The target is a YARHG domain-containing protein from Alphaproteobacteria, or possibly one domain of it, with this sequence: MRRLLLALLLALPLPALADDGCHDLWFTRNLIMDRAGYCFGSTLGQAAFDNRGCIGKSVSLGAAEQRLVAHIRALEQSHGCRVNTGQTWLDLDDVFWRRQLWVLPVRDEFESACLGWLGPVIALRAGPGHGTAQIGQILPGDTVGYAHIPVDGWTYVTAHAPDWQVKSGGWLDLSIPEQCRDFAG

The starting design is a 71-residue minibinder with this sequence: NRKEMYKELYERQVEFREENRDEVKEVIREVVSKAEGVDAAVMQEIRTKIREKFRPELREIARRVREKFRR

Folding the sequences together gives this model.
């Protein structure tokens, strides 16, 4: 069984994450570097992180941050990501909330949604725990987008107004009741 | 435009679910039968199992929608 599964994996085509998913992975990895004081040389890095107050290109990361950076690089490689660092924009609309996160989420290959939240107002947090700051919320009628790997019974989500404008983001407690007009994914 | 792309993606996912309604209902029934309510974790498990069952089809939907909006 294991040998057959390994042979099947070697024969499978590389998964393709779309540009927006690759931009998500790129942004997350480089936000870790930015927080450590990295001075970006690329046009995109300078546009996304502006380099003010950076300390150099040799920065110190803790063991957990090193593992996360390495994991994200491996995902970028396995998905064949080719982010154009000569441009000045990323296909992300939730950067405002991403910068407030204490714990950074990892983009999943797939996405899903609660189409029309029917529940109460729900807090979205800076990390996967009730002891972290509230940075956003879900409101009745929102579309709640799921596109990130869960951590400890939480997942990063974006909340979208009925006009599809992103209005919030943060870690959602997965133990809350979820009632949706419909769902996708 | 990113907003329009995601709207299209979610619409195609709902359409796919309806085209495969019987198989999707079975997945939902199996997951819900073991749960004491429908919290967000149960909904995530349902989405995950649908994803596992229809991985190639869902990848193709995502590819087609994103290619449409690549321009």
């Amino acid at each position: 069984m294991r040998r057959l599964l390994l042979a099947l994996l070697l024969a499978l085509p590389l998964p393709a994450l779309a540009d927006d998913g690759c931009h998500d992975l790129w942004f997350t990895r480089n936000l870790i570097m930015d927080r450590a004081g990295y001075c970006f040389g690329s046009t995109l890095g300078q546009a996304a992180f502006d380099n003010r107050g950076c300390i150099g290109k040799s920065v110190s990361l803790g063991a957990a941050e090193q593992r996360l950076v390495a994991h994200i690089r491996a995902l970028e490689q396995s998905h064949g990501c080719r982010v154009n660092t000569g441009q000045t924009w990323l296909d992300l609309d939730d950067v405002f909330w991403r910068r407030q996160l204490w714990v950074l989420p990892v983009r999943d290959e797939f996405e899903s949604a609660c189409l029309g939240w029917l529940g109460p107002v729900i807090a979205l947090r800076a990390g996967p725990g009730h002891g972290t700051a509230q940075i956003g919320q879900i409101l009745p009628g929102d579309t709640v987008g799921y596109a990130h790997i869960p951590v400890d019974g939480w997942t990063y989500v974006t909340a979208h107004a009925p006009d599809w404008q992103v209005k919030s983001g943060g870690w959602l407690d997965l133990s809350i009741p979820e009632q949706c007009r419909d769902f996708a994914g | 435009n990113r907003k329009e792309m995601y709207k299209e993606l979610y619409e195609r996912q709902v359409e796919f679910r309806e085209e495969n309604r019987d198989e999707v209902k079975e997945v939902i029934r199996e997951v819900v039968s073991k749960a004491e309510g429908v919290d967000a974790a149960v909904m995530q498990e349902i989405r995950t199992k649908i994803r596992e069952k229809f991985r190639p089809e869902l990848r193709e939907i995502a590819r087609r929608v994103r290619e449409k909006f690549r321009r």

The site consists mostly of loops and short strands. On the target, it includes the acidic residues Asp20, Asp91 and Asp93, the stretch from Arg107 to Leu115, Tyr146, Trp164, and the C-terminal segment from Leu174 to Gly185. The binder meets it with two helices and the loop between them. Helix 1 runs from the target's Asp91 past Trp164 to Phe183, the loop lies beside target residues 175 to 178, and helix 2 continues past Tyr146 and Phe110 toward Asp20.

All structures and binding effects described here are computed predictions, not measurements. Each round makes one replacement in the best design so far, called the reference, and is judged against it.

Round 1 makes the replacement R66P, near the end of the binder's helix 2, and the design ranks far worse. Arg66 forms salt bridges with the target's Asp20 and Glu111 and touches Ala18, although it also lies near the like charge of Arg107. With proline, the binder cannot be placed on the target with any confidence. Proline has no charge to offer the carboxylates, and it lacks the backbone NH that a helix uses for hydrogen bonding. Either could explain the result. The starting design remains the reference.

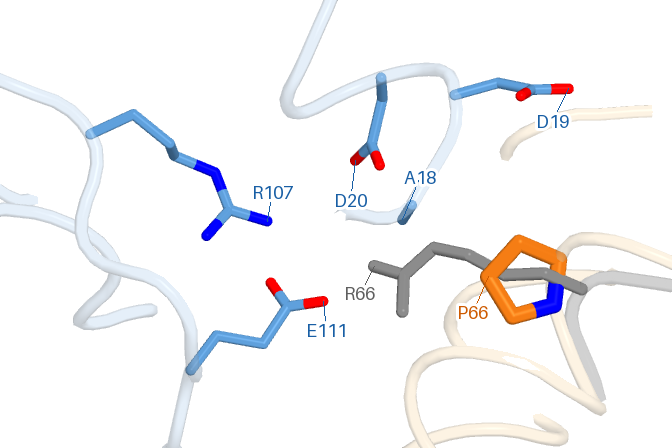
R66P is shown near the target's Ala18, Asp20, Arg107 and Glu111, with the old side chain in gray, the new one in orange and target residues in blue. In every panel, a dashed line is a polar contact in that particular model; the discussion ignores those that don't recur across predictions.

In round 2, R2H changes the start of helix 1, and the modelled interface improves. The binder's Arg2 forms salt bridges with the target's Asp91 and Asp93 and a hydrogen bond to the Asp91 backbone. His2 gives up the salt bridges but keeps the backbone bond, adds a hydrogen bond to the Asp91 side chain, and rests against both aspartates. A compact ring may fit here better than a long, flexible arginine, and exposed salt bridges often contribute little because water competes for the charges. R2H joins the reference.

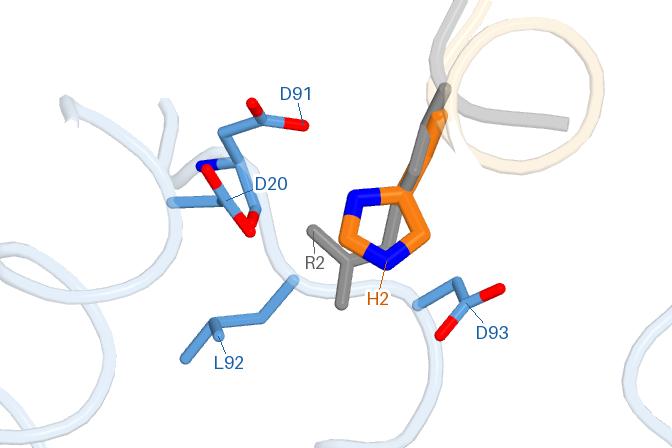
R2H is shown beside the target's Asp91, Leu92 and Asp93.

Round 3 introduces D39T in the binder's loop, and this design is predicted to bind more tightly. Asp39 touches only the target's Ser175, whereas Thr39 reaches Ile176 as well. The neighboring binder residue, Val38, also regains a backbone hydrogen bond with the target's Glu178 that was present in the starting model. Threonine's methyl group plausibly adds useful packing, and removing a negative charge may help near an acidic target segment. The reference now carries R2H and D39T.

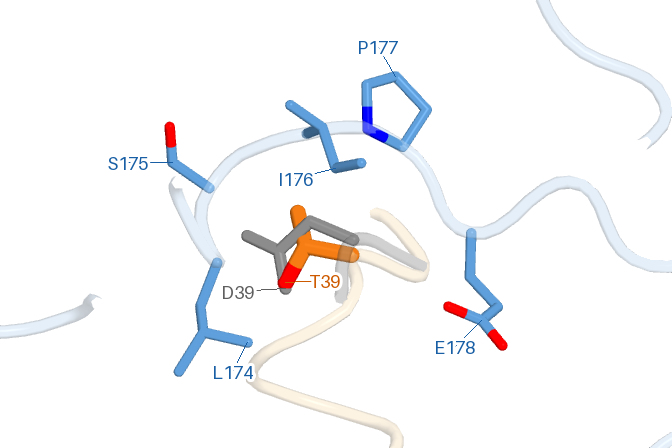
D39T is shown alongside the target segment from Leu174 to Glu178.

With Y10H in helix 1, the subject of round 4, the modelled interface deteriorates sharply. The binder's Tyr10 lies among the target's Ala113, Leu115, Trp164 and Ala184, a largely nonpolar patch. His10 retains only the Ala184 contact and makes a new hydrogen bond to the Phe183 backbone. Farther along the helix, His2 loses its hold on the target's Asp91. The smaller, more polar ring appears unable to cover the patch, and the new bond does not compensate. Tyr10 stays.

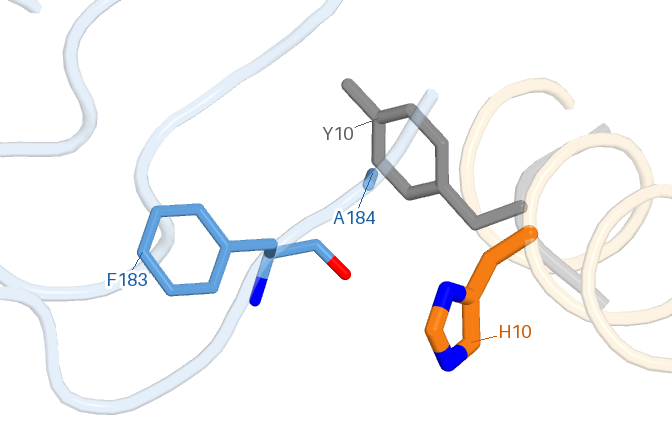
Y10H is shown near the target's Phe183 and Ala184, with the old binder superimposed on the new pose.

Round 5 tests R59Q in helix 2, and the ranking is essentially unchanged. The binder's Arg59 forms a salt bridge with the target's Glu109 and leans against Phe110. Gln59 still touches Phe110 and engages Glu109 through a hydrogen bond, while some helix 1 contacts rearrange. A long polar side chain thus seems sufficient here even without a charge, perhaps because the binder's Arg55 also pairs with Glu109. The reference keeps Arg59.

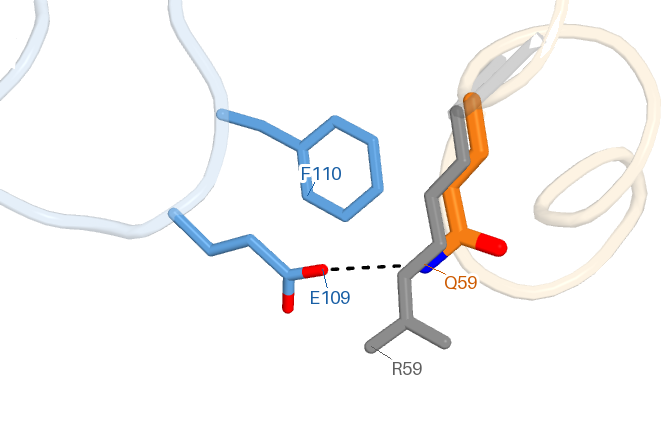
R59Q is shown next to the target's Glu109 and Phe110.

The replacement in round 6, Q44L near the start of helix 2, is predicted to stabilize the complex. The binder's Gln44 touches the target's Tyr146 without forming a hydrogen bond, while Leu44 contacts Leu174 instead. One helical turn away, the binder's Arg47 loses its salt bridge with the target's Glu178 and settles against Phe183 and Gly185. The likely benefit is that a nonpolar side chain suits these hydrophobic surroundings better than an amide with no partner. Q44L is carried forward with R2H and D39T.

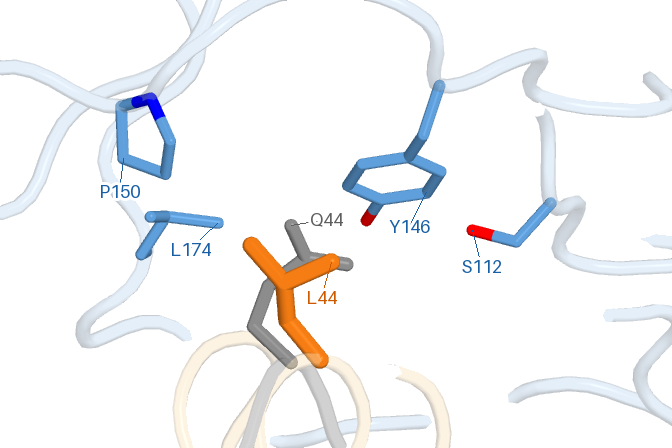
Q44L is shown among the target's Ser112, Tyr146, Pro150 and Leu174.

Round 7 returns to helix 1 with Y10F, which performs about as well as the reference in silico. Like tyrosine, the binder's Phe10 contacts the target's Ala113, Trp164 and Ala184. It no longer reaches Leu115 but picks up Glu111 and Ser112. Taken together with the histidine result, this suggests that the large hydrophobic ring matters and the hydroxyl is dispensable. With no gain from the exchange, Tyr10 is retained.

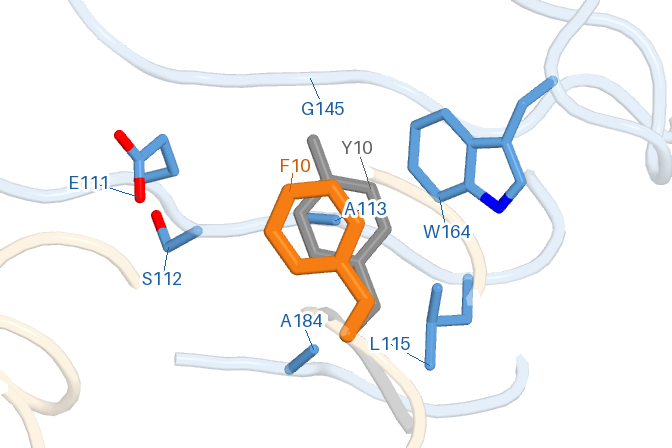
Y10F is shown with the target's Glu111, Ser112, Ala113, Leu115, Trp164 and Ala184.

In round 8, R17V in helix 1 is predicted to destabilize the complex severely. The binder's Arg17 forms a salt bridge with the target's Asp182, donates a hydrogen bond to the Phe183 backbone, and lies against that residue. Valine is too short and nonpolar to reproduce this arrangement. The binder shifts to a different pose, with Val17 against Leu9 and Leu12 near the target's N terminus and His2 detached from Asp91 and Asp93. Arg17 therefore appears to help fix the binder's position, and it is kept.

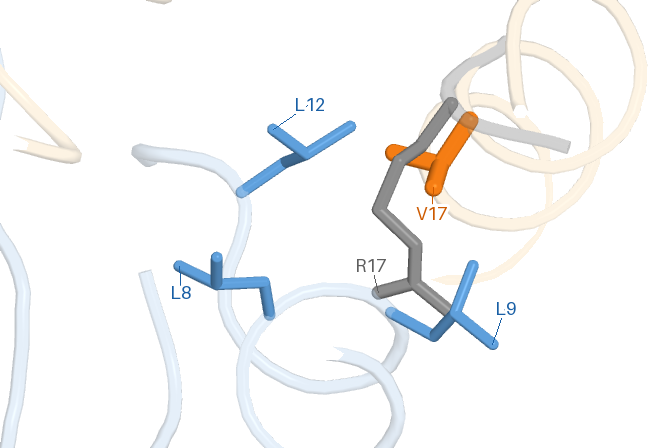
R17V is shown near the target's Leu8, Leu9 and Leu12, with the old binder superimposed on the new pose.

Round 9 makes Q13W, also in helix 1, and the design is predicted to bind much more weakly. The binder's Gln13 hydrogen-bonds to the backbone of the target's Glu111 and Gly185, linking two segments that are distant in sequence, and it also touches Ala184. Trp13 loses these bonds and contacts only Gly185. The adjacent Val14 comes away from the target's Ala184 as well. The bulky indole probably cannot fit where a slender amide reaches the backbone, so the reference keeps glutamine.

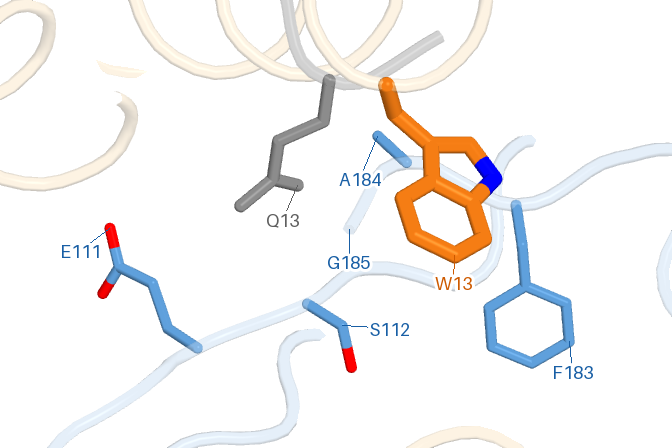
Q13W is shown with the target's Glu111, Ser112, Phe183, Ala184 and Gly185.

V14R, tried in round 10 at the next position along helix 1, underperforms in silico by a wide margin. The binder's Val14 makes a modest nonpolar contact with the target's Ala184, whereas Arg14 finds no lasting partner, even with Asp182 nearby. Other helix 1 contacts also disappear, including that of Lys7 with the target's Trp164. The penalty seems large for the loss of one small contact, which suggests that the long, charged side chain disturbs the seating of the helix. Val14 remains.

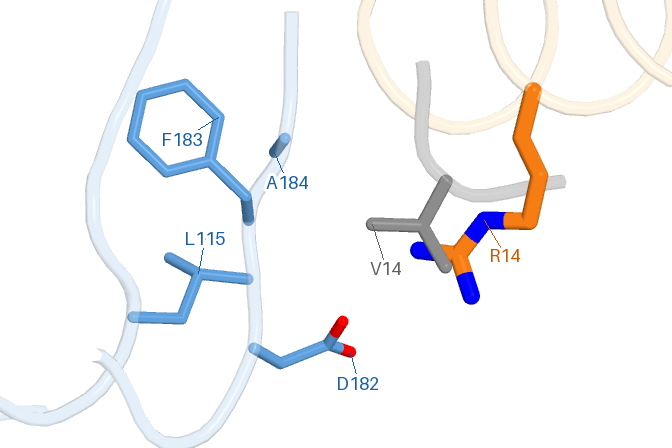
V14R is shown near the target's Leu115, Asp182, Phe183 and Ala184.

Round 11 reverses a charge in helix 2 with E60K, and the modelled interface neither improves nor deteriorates. Neither Glu60 nor Lys60 of the binder makes a persistent contact with the target. Although the site is rich in acidic residues, an extra positive charge evidently achieves little where it has no partner within reach. The reference is unchanged.

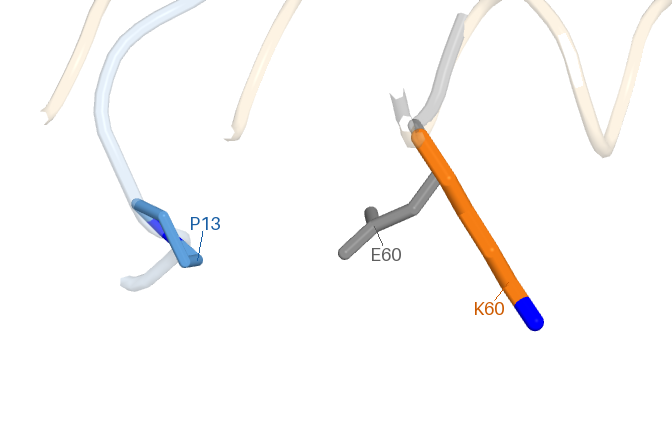
E60K is shown with the target's Pro13.

In round 12, the helix 1 replacement Y10D ranks far worse than the reference. Of the target residues that Tyr10 covers, the binder's Asp10 touches only Ala184. The binder's Tyr6 moves onto the target's Ser112 and Ala113, and His2 loses contact with Asp91 and Asp93. Aspartate is short, and its charge is costly to shield from water. The result fits the pattern at this position, where tyrosine and phenylalanine serve but smaller, more polar residues fare poorly. Tyr10 is again retained.

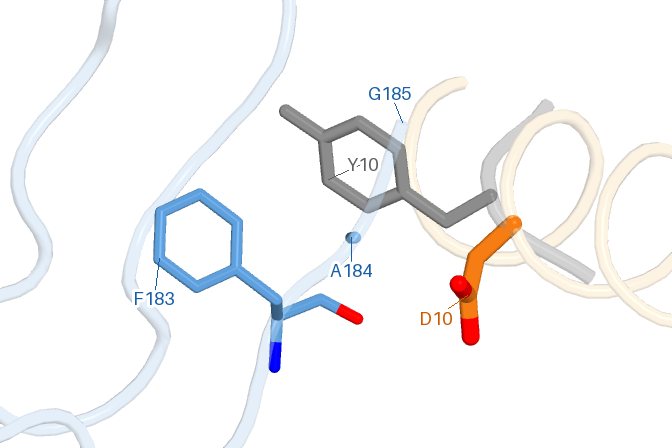
Y10D is shown near the target's Phe183, Ala184 and Gly185, with the old binder superimposed on the new pose.

Round 13 enlarges a helix 2 side chain with L44F, and predicted binding stays about the same. The binder's Leu44 contacts the target's Leu174, while Phe44 lies against Tyr146 and Pro150. Arg47 of the binder loses its contact with the target's Gly185. Position 44 thus seems to have more than one hydrophobic surface available, and the added bulk merely trades one for another. Leucine stays in the reference.

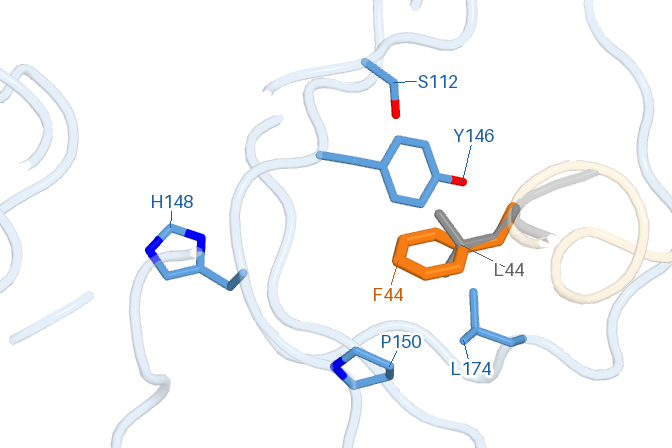
L44F is shown among the target's Tyr146, His148, Pro150 and Leu174.

The replacement K7V in helix 1, made in round 14, leaves the ranking about where it was. The binder's Lys7 rests against the target's Trp164 without forming a salt bridge, and the shorter Val7 touches Asp163 instead. Meanwhile the binder's Tyr6 gains contact with Trp164, and Lys3 forms a hydrogen bond to the target's Gln165. These neighbors may make up for the lost lysine contact. The replacement is not adopted.

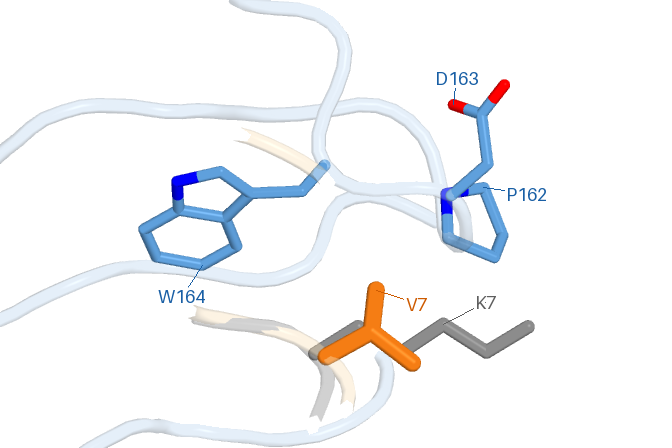
K7V is shown beside the target's Pro162, Asp163 and Trp164.

Round 15 tests A41G at the start of helix 2, with no appreciable effect on the predicted stability of the complex. The binder's Ala41 forms a backbone hydrogen bond with the target's Leu174 and also nestles against it. Gly41 keeps the bond, which needs no side chain, but loses the packing. The binder's Ala40 loses its own backbone bond to Leu174, while Leu44 gains contact with the target's Tyr146. The methyl group appears to contribute little on balance, and the reference keeps alanine.

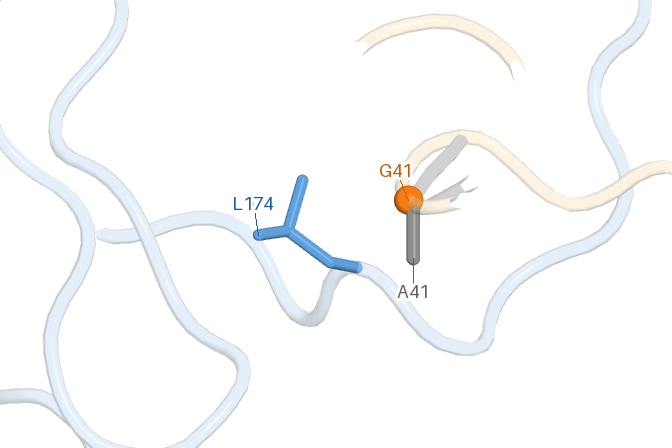
A41G is shown next to the target's Leu174.

The best design overall combines R2H, D39T and Q44L. It ranks far better than the starting design, and its interface is predicted with confidence. Its sequence is: NHKEMYKELYERQVEFREENRDEVKEVIREVVSKAEGVTAAVMLEIRTKIREKFRPELREIARRVREKFRR

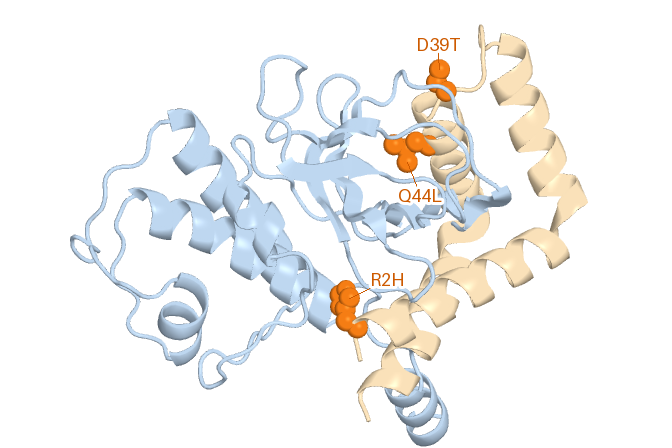
The final complex is shown with the target in pale blue, the binder in pale orange, and the side chains that differ from the start as orange spheres.

For this target, the predictions favor an interface centered on binder positions 10, 13, 14 and 17. Position 10 calls for tyrosine or phenylalanine over the target's Ala113, Trp164 and Ala184. Position 13 suits a glutamine that can bond to the backbone of Glu111 and Gly185, position 14 a small nonpolar residue against Ala184, and position 17 an arginine that reaches Asp182 and Phe183. In helix 2, arginine at 66 is favored opposite the target's Asp20 and Glu111, although only proline was compared with it.

Around this center, the models prefer histidine at 2 beside the target's Asp91, threonine at 39 against Ser175 and Ile176, and leucine or phenylalanine at 44. Binder positions 7, 41, 59 and 60 tolerate the replacements tried. The changes to avoid, according to the predictions, are small polar or charged residues at 10, a bulky ring at 13, a long charged side chain at 14, a short nonpolar one at 17, and proline at 66.